The target is a bacterial poly-beta-hydroxybutyrate polymerase N-terminal domain-containing protein.

Target sequence: MEETGRTDVHSREAWTNWYLAWTSWQIASEGMPEYEVFKRARSPYETLSAREDRPETNGQHSWADLARADTEFQRAWRDWQRASGGMPEFSSYLLALDQWERVAPREPVETGSASD

Starting nanobody, numbered sequentially along the chain: QVQLVESGGGSVQAGGSLRLSCAASGTTFRTFVFGWFRQAPGKEREGVAALNKFTGFRYYADSVKGRFTVSLDNAKNTVYLQMNSLKPEDTALYYCAAAVSLRGDKLDPSSYNYWGQGTQVTVSA

Here is the predicted structure of the unmutated complex.
């Protein structure tokens, strides 16, 4: 879609920088116990969440299994971020994210319509 | 910049299932989070589910945990809400939304930049 022309090109550069920083943080995290736990926790969560047969198998896949996977995934994500708090790659990721969010198109979302 | 079009709404009996779709187009590479919201008559719009498309982290309202599943097909830029074990209290207008920021509560409407026009879900007893 080309509706934002030059603005899109500029913000695409900021997006690319963020994506590279996100990737670099992951690469630098290889071998960290907290990142390994995050990767392990994500896979079962994705598998349980992707089941296409939920109406017929709801009792076969207990809510406890999915709830545990979700809890473990949430905890692992927080632990990895906390453990990354000295890594230059994590600092760069946060900076790149902030820079993207500063230049992301200011699409005014009507401030009153969703507030009820 | 981002257009969202919901589909898949309809009427079902309690205990039934529906699958909502939200087709995203435009500058979708800029979105971080997709969300589903609903508004029942006489109630405030509330977050139902959300998905961070890069971490895969999913967020659910307590009232739908275990019954609803949010997912994304990146190739089609389409977000789905699989709704199982539907109850009459799930009756609402359902909205798809997208956010360009990771800041804020993912089930809070104020965190989202783009909205669809909604699709009606009606669950009869």

Every structure and binding effect described here is computed rather than measured.

We begin with F57T in the binder's CDR2, and predicted affinity is lower. Phe57 rests against the target's Phe73 and Gln74, while the threonine variant cannot be placed reliably. A small polar side chain probably covers too little of that surface.

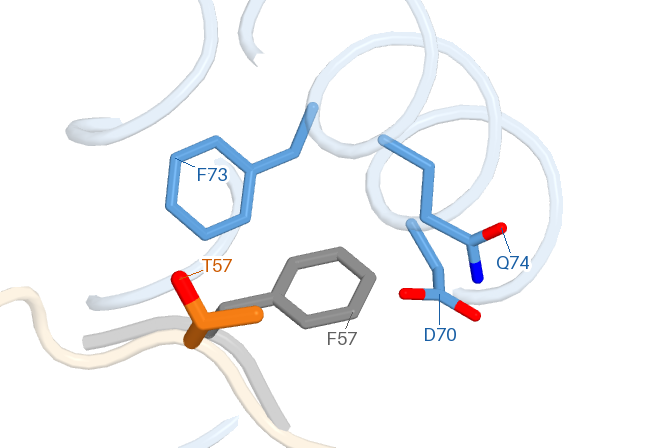
F57T laid onto the earlier pose near Asp70, Phe73 and Gln74, with the old side chain gray, the new one orange and target residues blue. The close-ups each come from a single predicted structure, whose polar contacts are dashed; the text follows the consensus of the predictions, so the two can differ.

Next, T55F and F57Q together weaken the modelled interaction. The binder's Thr55 lies against the target's Trp77, and its backbone hydrogen-bonds to Arg42. The variant's pose is uncertain. Crowding at 55 or polarity at 57 could be responsible.

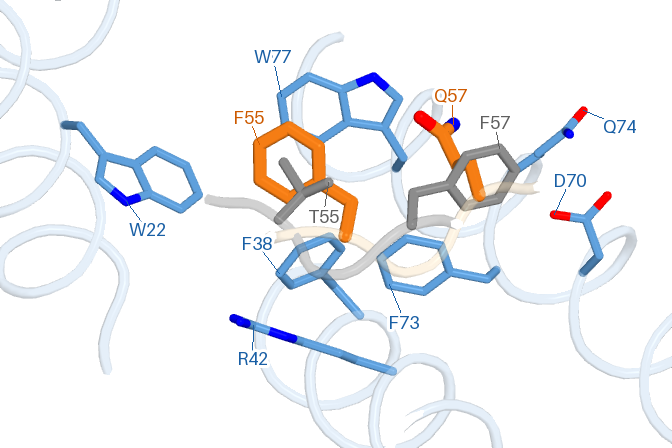
T55F and F57Q among the target's Arg42, Phe73, Gln74 and Trp77.

R58Y, also in CDR2, is inferior by the score. Arg58 lies along the target's Tyr45 and Ser49 and forms a salt bridge with Glu46. Tyrosine gives no dependable pose, perhaps because it lacks arginine's charge and flexibility.

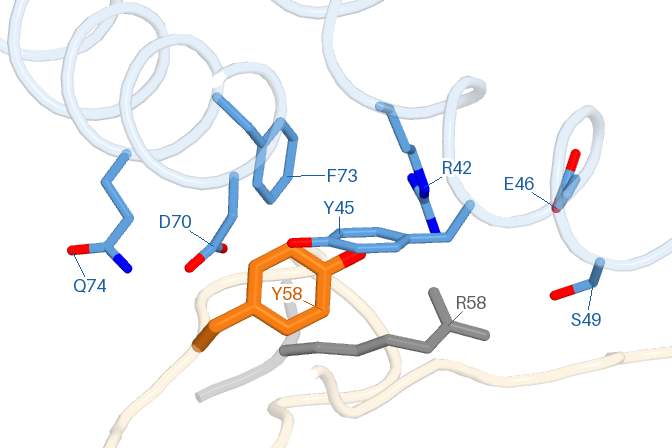
R58Y beside the target's Tyr45, Glu46 and Ser49.

Round four pairs G26I in CDR1 with Y114S in CDR3, and is predicted to be harmful. Gly26 makes no lasting contact, and Tyr114 only grazes the target's Glu107 and Val109. Those contacts don't explain the loss, or why the pose becomes uncertain.

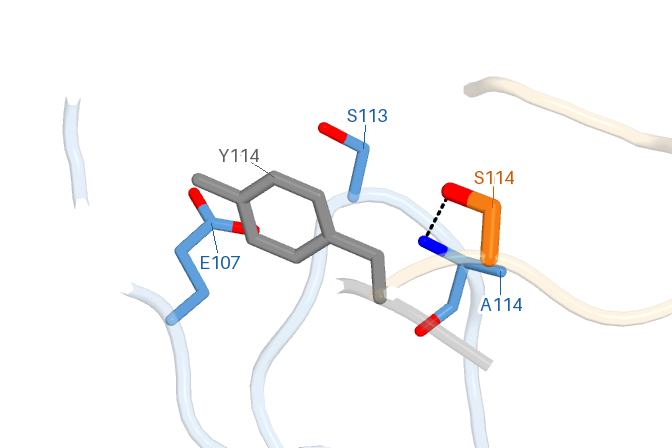
Y114S near the target's Glu107.

With R30L in CDR1, predicted affinity falls. Arg30 forms a salt bridge with the target's Asp8, hydrogen-bonds to its backbone and to Ser11, and leans on Trp100. Leucine yields no trustworthy pose. It lacks both the polar tip and the long, unbranched reach, and this round cannot say which matters.

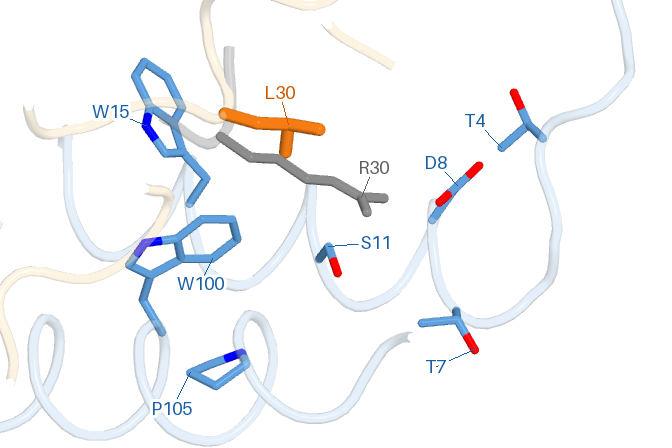
R30L with the target's Asp8, Ser11, Trp15 and Trp100.

Combining G26S, L102V and N113Y makes the modelled interaction weaker. In CDR3, Leu102 touches the target's Leu97 and bonds through its backbone to Glu101, while Asn113 is peripheral. The shorter valine may lose packing, but three changes and an unresolved pose leave the cause open.

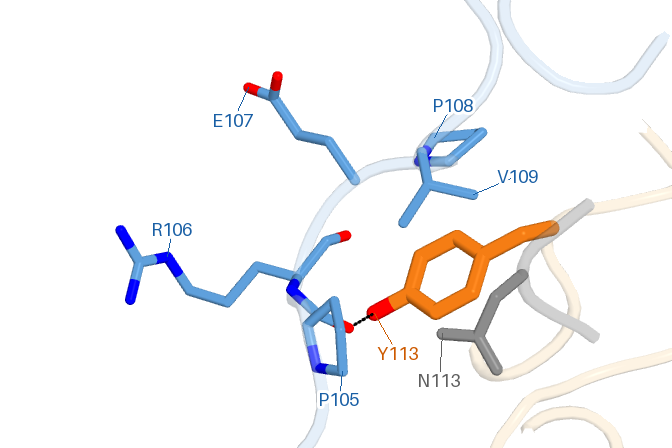
N113Y beside the target's loop from Pro105 to Val109.

S101Y in CDR3 is predicted to be harmless, with no clear gain. Ser101 hydrogen-bonds to the target's Glu101. Tyrosine instead lies against Glu101 and Arg106 and bonds to the latter, while the binder's Arg103 gains a backbone bond to Glu101. It looks like an even trade, and we keep serine.

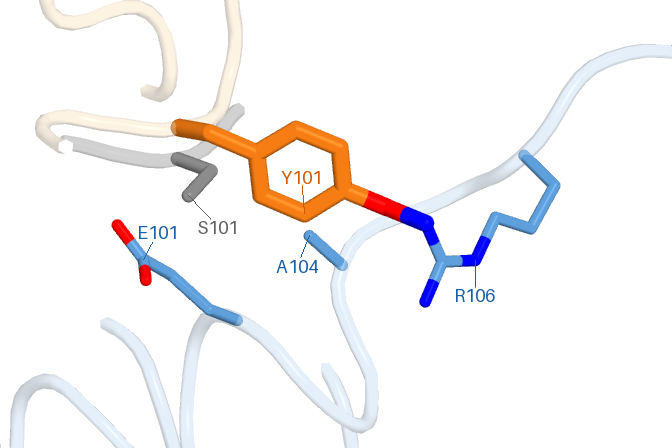
S101Y with the target's Glu101, Ala104 and Arg106.

Round eight brings G26L, F54E and S101A, and the result is inferior by the score. Phe54 in CDR2 nestles among the target's Trp15, Trp18, Tyr19 and Trp22. No convincing pose emerges for the variant. Burying a carboxylate among those rings would be costly, so Glu54 is a plausible, though untested, culprit.

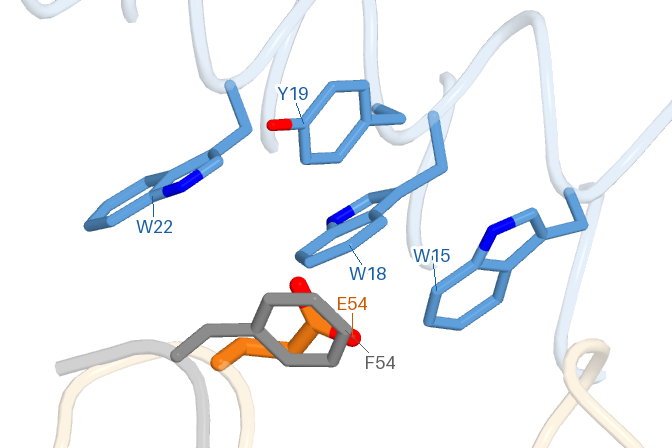
F54E laid onto the earlier pose among the target's Trp15, Trp18, Tyr19 and Trp22.

Predicted affinity is lower with F57R. The binder's phenyl ring on the target's Phe73 and Gln74 gives way to a charged group, and the placement becomes unreliable. Taken with threonine and glutamine, this suggests that position 57 wants a nonpolar side chain.

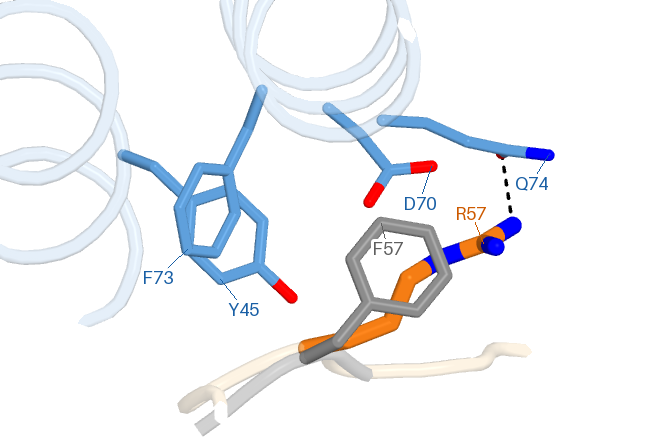
F57R near the target's Asp70, Phe73 and Gln74.

F54V is predicted to be harmful and leaves the pose in doubt. Valine is hydrophobic, but probably too small to span the target's aromatic cluster from Trp15 to Trp22 as phenylalanine does.

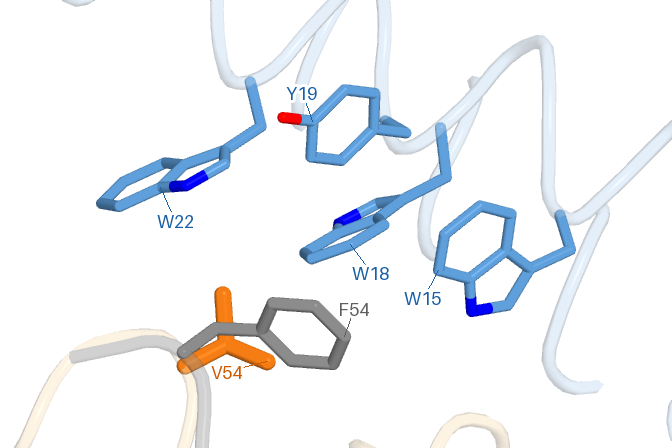
F54V facing the target's Trp15, Trp18, Tyr19 and Trp22.

When L102N and N113D go in together, the modelled interaction weakens. One puts an amide where the binder's leucine meets the target's Leu97, and the other puts an acid near the target's Glu107. Either could be unfavorable, and there is no firm pose to help us choose.

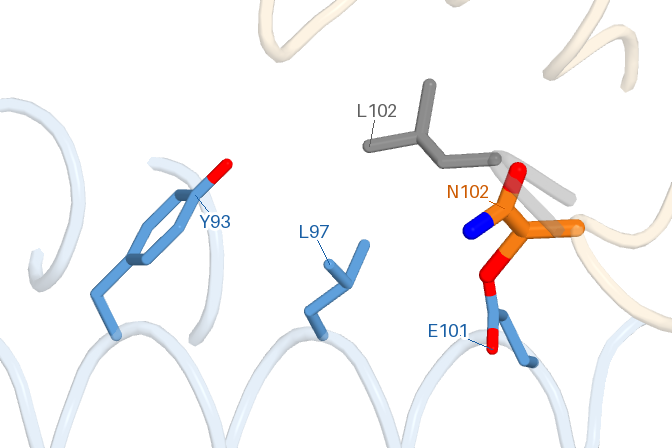
L102N near the target's Tyr93, Leu97 and Glu101.

Round twelve is R30M, and predicted affinity is higher. Methionine gives up the bonds to the target's Asp8 and Ser11, keeps the contact with Trp100 and adds Trp15. Elsewhere, the binder's framework residues Thr69 and Asn84 gain hydrogen bonds to the target backbone, while its Arg103 loses a salt bridge to Asp98. So position 30 needs no charge. Since leucine fares poorly here, a flexible, unbranched chain seems to be what fits against these tryptophans. Met30 joins the baseline.

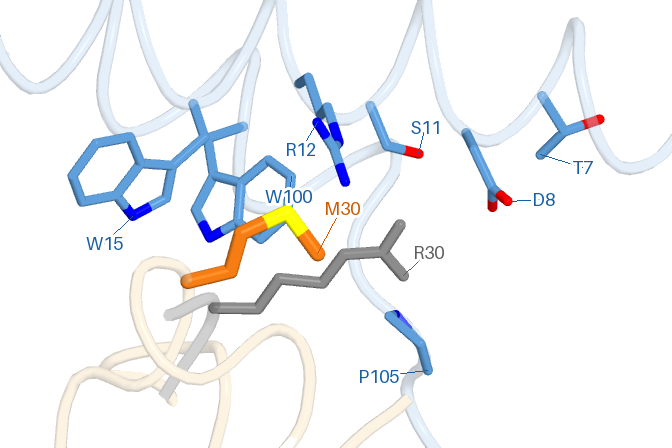
R30M with the target's Asp8, Ser11, Trp15 and Trp100.

On that baseline, F57L, V100R and S101A together strengthen the modelled interaction. Leu57 preserves the packing that phenylalanine now has on the target's Phe73, Gln74 and Trp77. In CDR3, Arg100 keeps valine's backbone bond and packing with the target's Trp100, and touches Ala104 instead of Pro105. Ala101 gives up serine's hydrogen bond and makes only light contact. The whole pose shifts, with the binder's Arg58 gaining a backbone bond to Gln74 and its Arg19 losing a salt bridge to Glu52. No single change can take the credit, and all three carry forward.

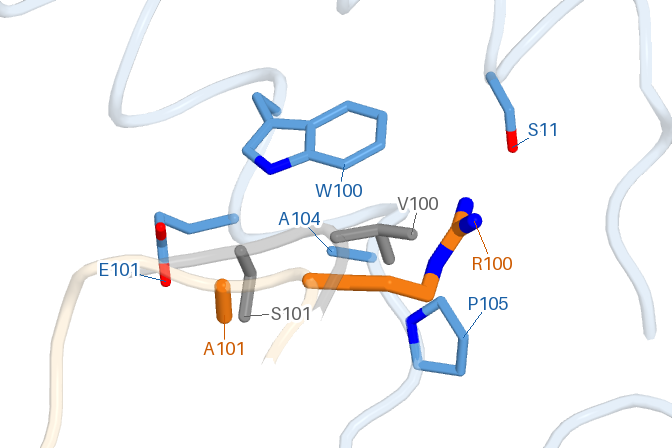
V100R and S101A near the target's Trp100, Glu101, Ala104 and Pro105.

With M30L, L57F and R100V, predicted affinity is far lower, and the pose is no longer dependable. Two of these changes restore starting residues. The other replaces the methionine against the target's Trp15 and Trp100 with leucine, which is also unfavorable in round five. That makes Leu30 a suspect, though the reversions may contribute.

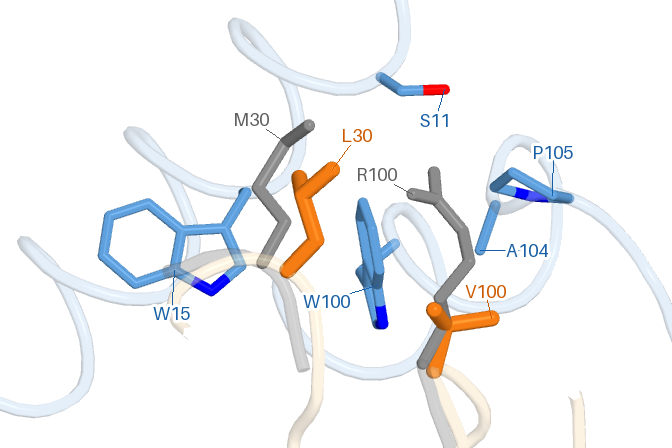
R100V and M30L near the target's Ser11, Trp15, Trp100 and Ala104.

R103N in CDR3 leaves predicted affinity about the same. In this baseline, Arg103 again has its salt bridge to the target's Asp98 and touches Leu97. Asparagine loses both but retains the packing and backbone bond with Glu101. The salt bridge apparently adds little, and the baseline stays as it is.

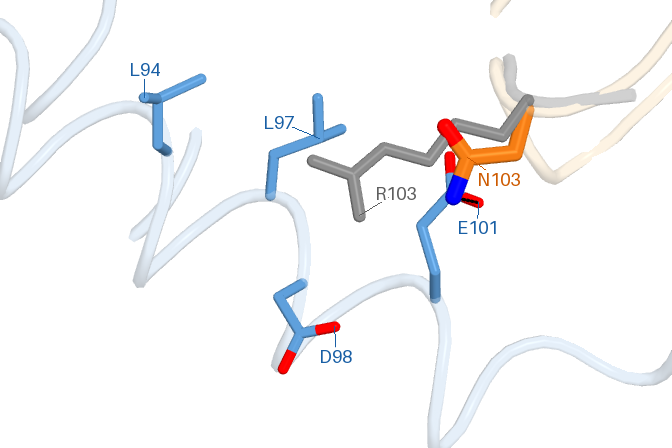
R103N beside the target's Leu97, Asp98 and Glu101.

Now F54Y and L102F, a pair that is far superior by the score. Tyr54 stays against the target's Trp15, Trp18 and Tyr19 and keeps the backbone bond to Arg42, losing Trp22 but gaining a hydrogen bond to Trp15. Phe102 retains leucine's contacts with Leu97 and Glu101 and also reaches Trp18 and Trp77. The binder's Phe29 adds a backbone bond to Trp15, while its Phe32 loses contact with Leu97. The two rings plausibly fill the aromatic surface more completely, although their contributions cannot be separated. Both enter the baseline.

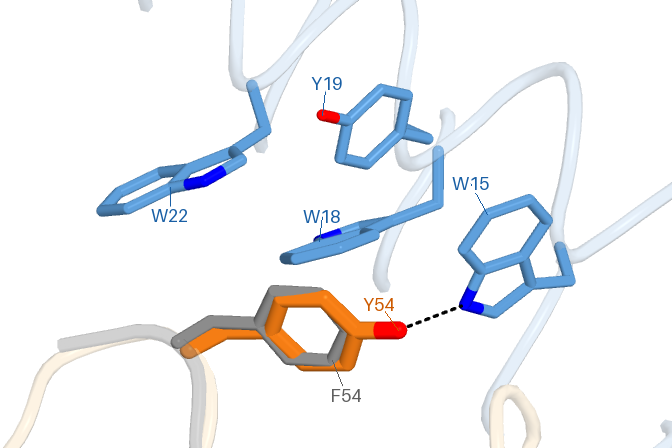
F54Y among the target's Trp15, Trp18, Tyr19 and Trp22.

Y54I, R100F and R103N together make the modelled interaction much weaker, with no credible pose. Isoleucine removes the ring and hydroxyl at 54. Phenylalanine removes the binder's Arg100 side chain, which in this baseline hydrogen-bonds to the target's Ser11 and the Ala104 backbone and forms a salt bridge with Glu107. Since R103N alone is harmless in the previous baseline, the other two are the likelier causes.

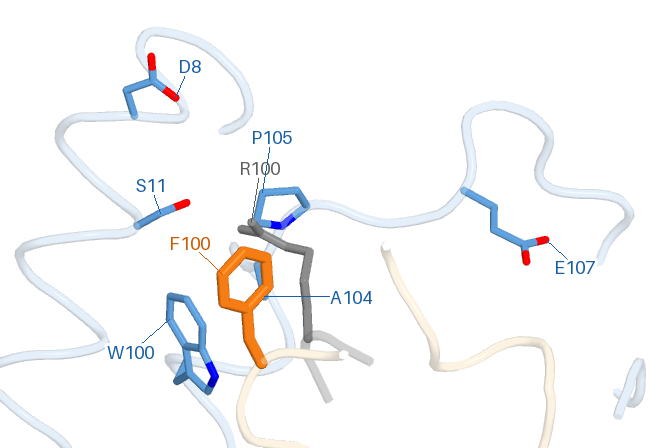
R100F near the target's Ser11, Trp100, Ala104 and Glu107.

The best design overall comes from round sixteen and carries R30M, F54Y, F57L, V100R, S101A and L102F. Its interface is modelled with confidence, and it is far superior to the start by the score.

Final sequence: QVQLVESGGGSVQAGGSLRLSCAASGTTFMTFVFGWFRQAPGKEREGVAALNKYTGLRYYADSVKGRFTVSLDNAKNTVYLQMNSLKPEDTALYYCAAARAFRGDKLDPSSYNYWGQGTQVTVSA

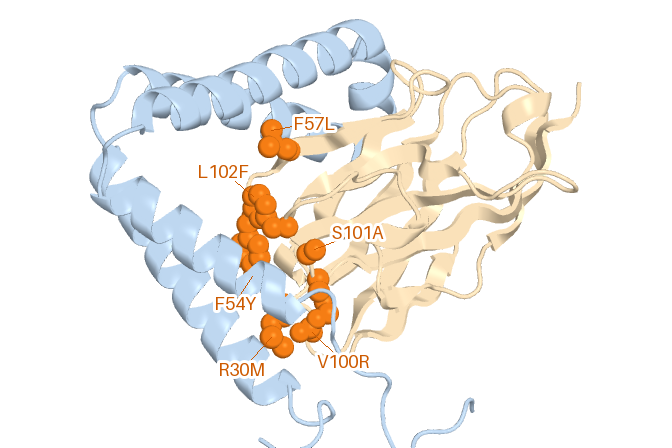
The final complex, with the target pale blue, the binder pale orange and the side chains that differ from the start as orange spheres.

So what does this target want? The predictions favor covering its tryptophan-rich helices with well-fitted nonpolar side chains. In CDR1, the binder's Phe29, Met30 and Phe32 gather around the target's Trp15, with methionine preferred at 30. In CDR2, they favor an aromatic ring at 54, a hydrophobic residue at 57 against the target's Phe73 and Trp77, and keeping Arg58 along its Tyr45. In CDR3, the best model has phenylalanine at 102 reaching the target's Trp18, Trp77 and Leu97, and arginine at 100 bonding to its Ser11 and Glu107. The support for Tyr54, Leu57, Arg100 and Phe102 comes from combined changes. Binder positions 101 and 103 appear tolerant, though their neighborhood relies on backbone bonds to the target's Glu101 from residues 102 and 103.

The predictions argue against leucine at 30, small aliphatic or acidic residues at 54, polar or charged residues at 57, and tyrosine at 58. More tentatively, they discourage small or polar side chains at 102.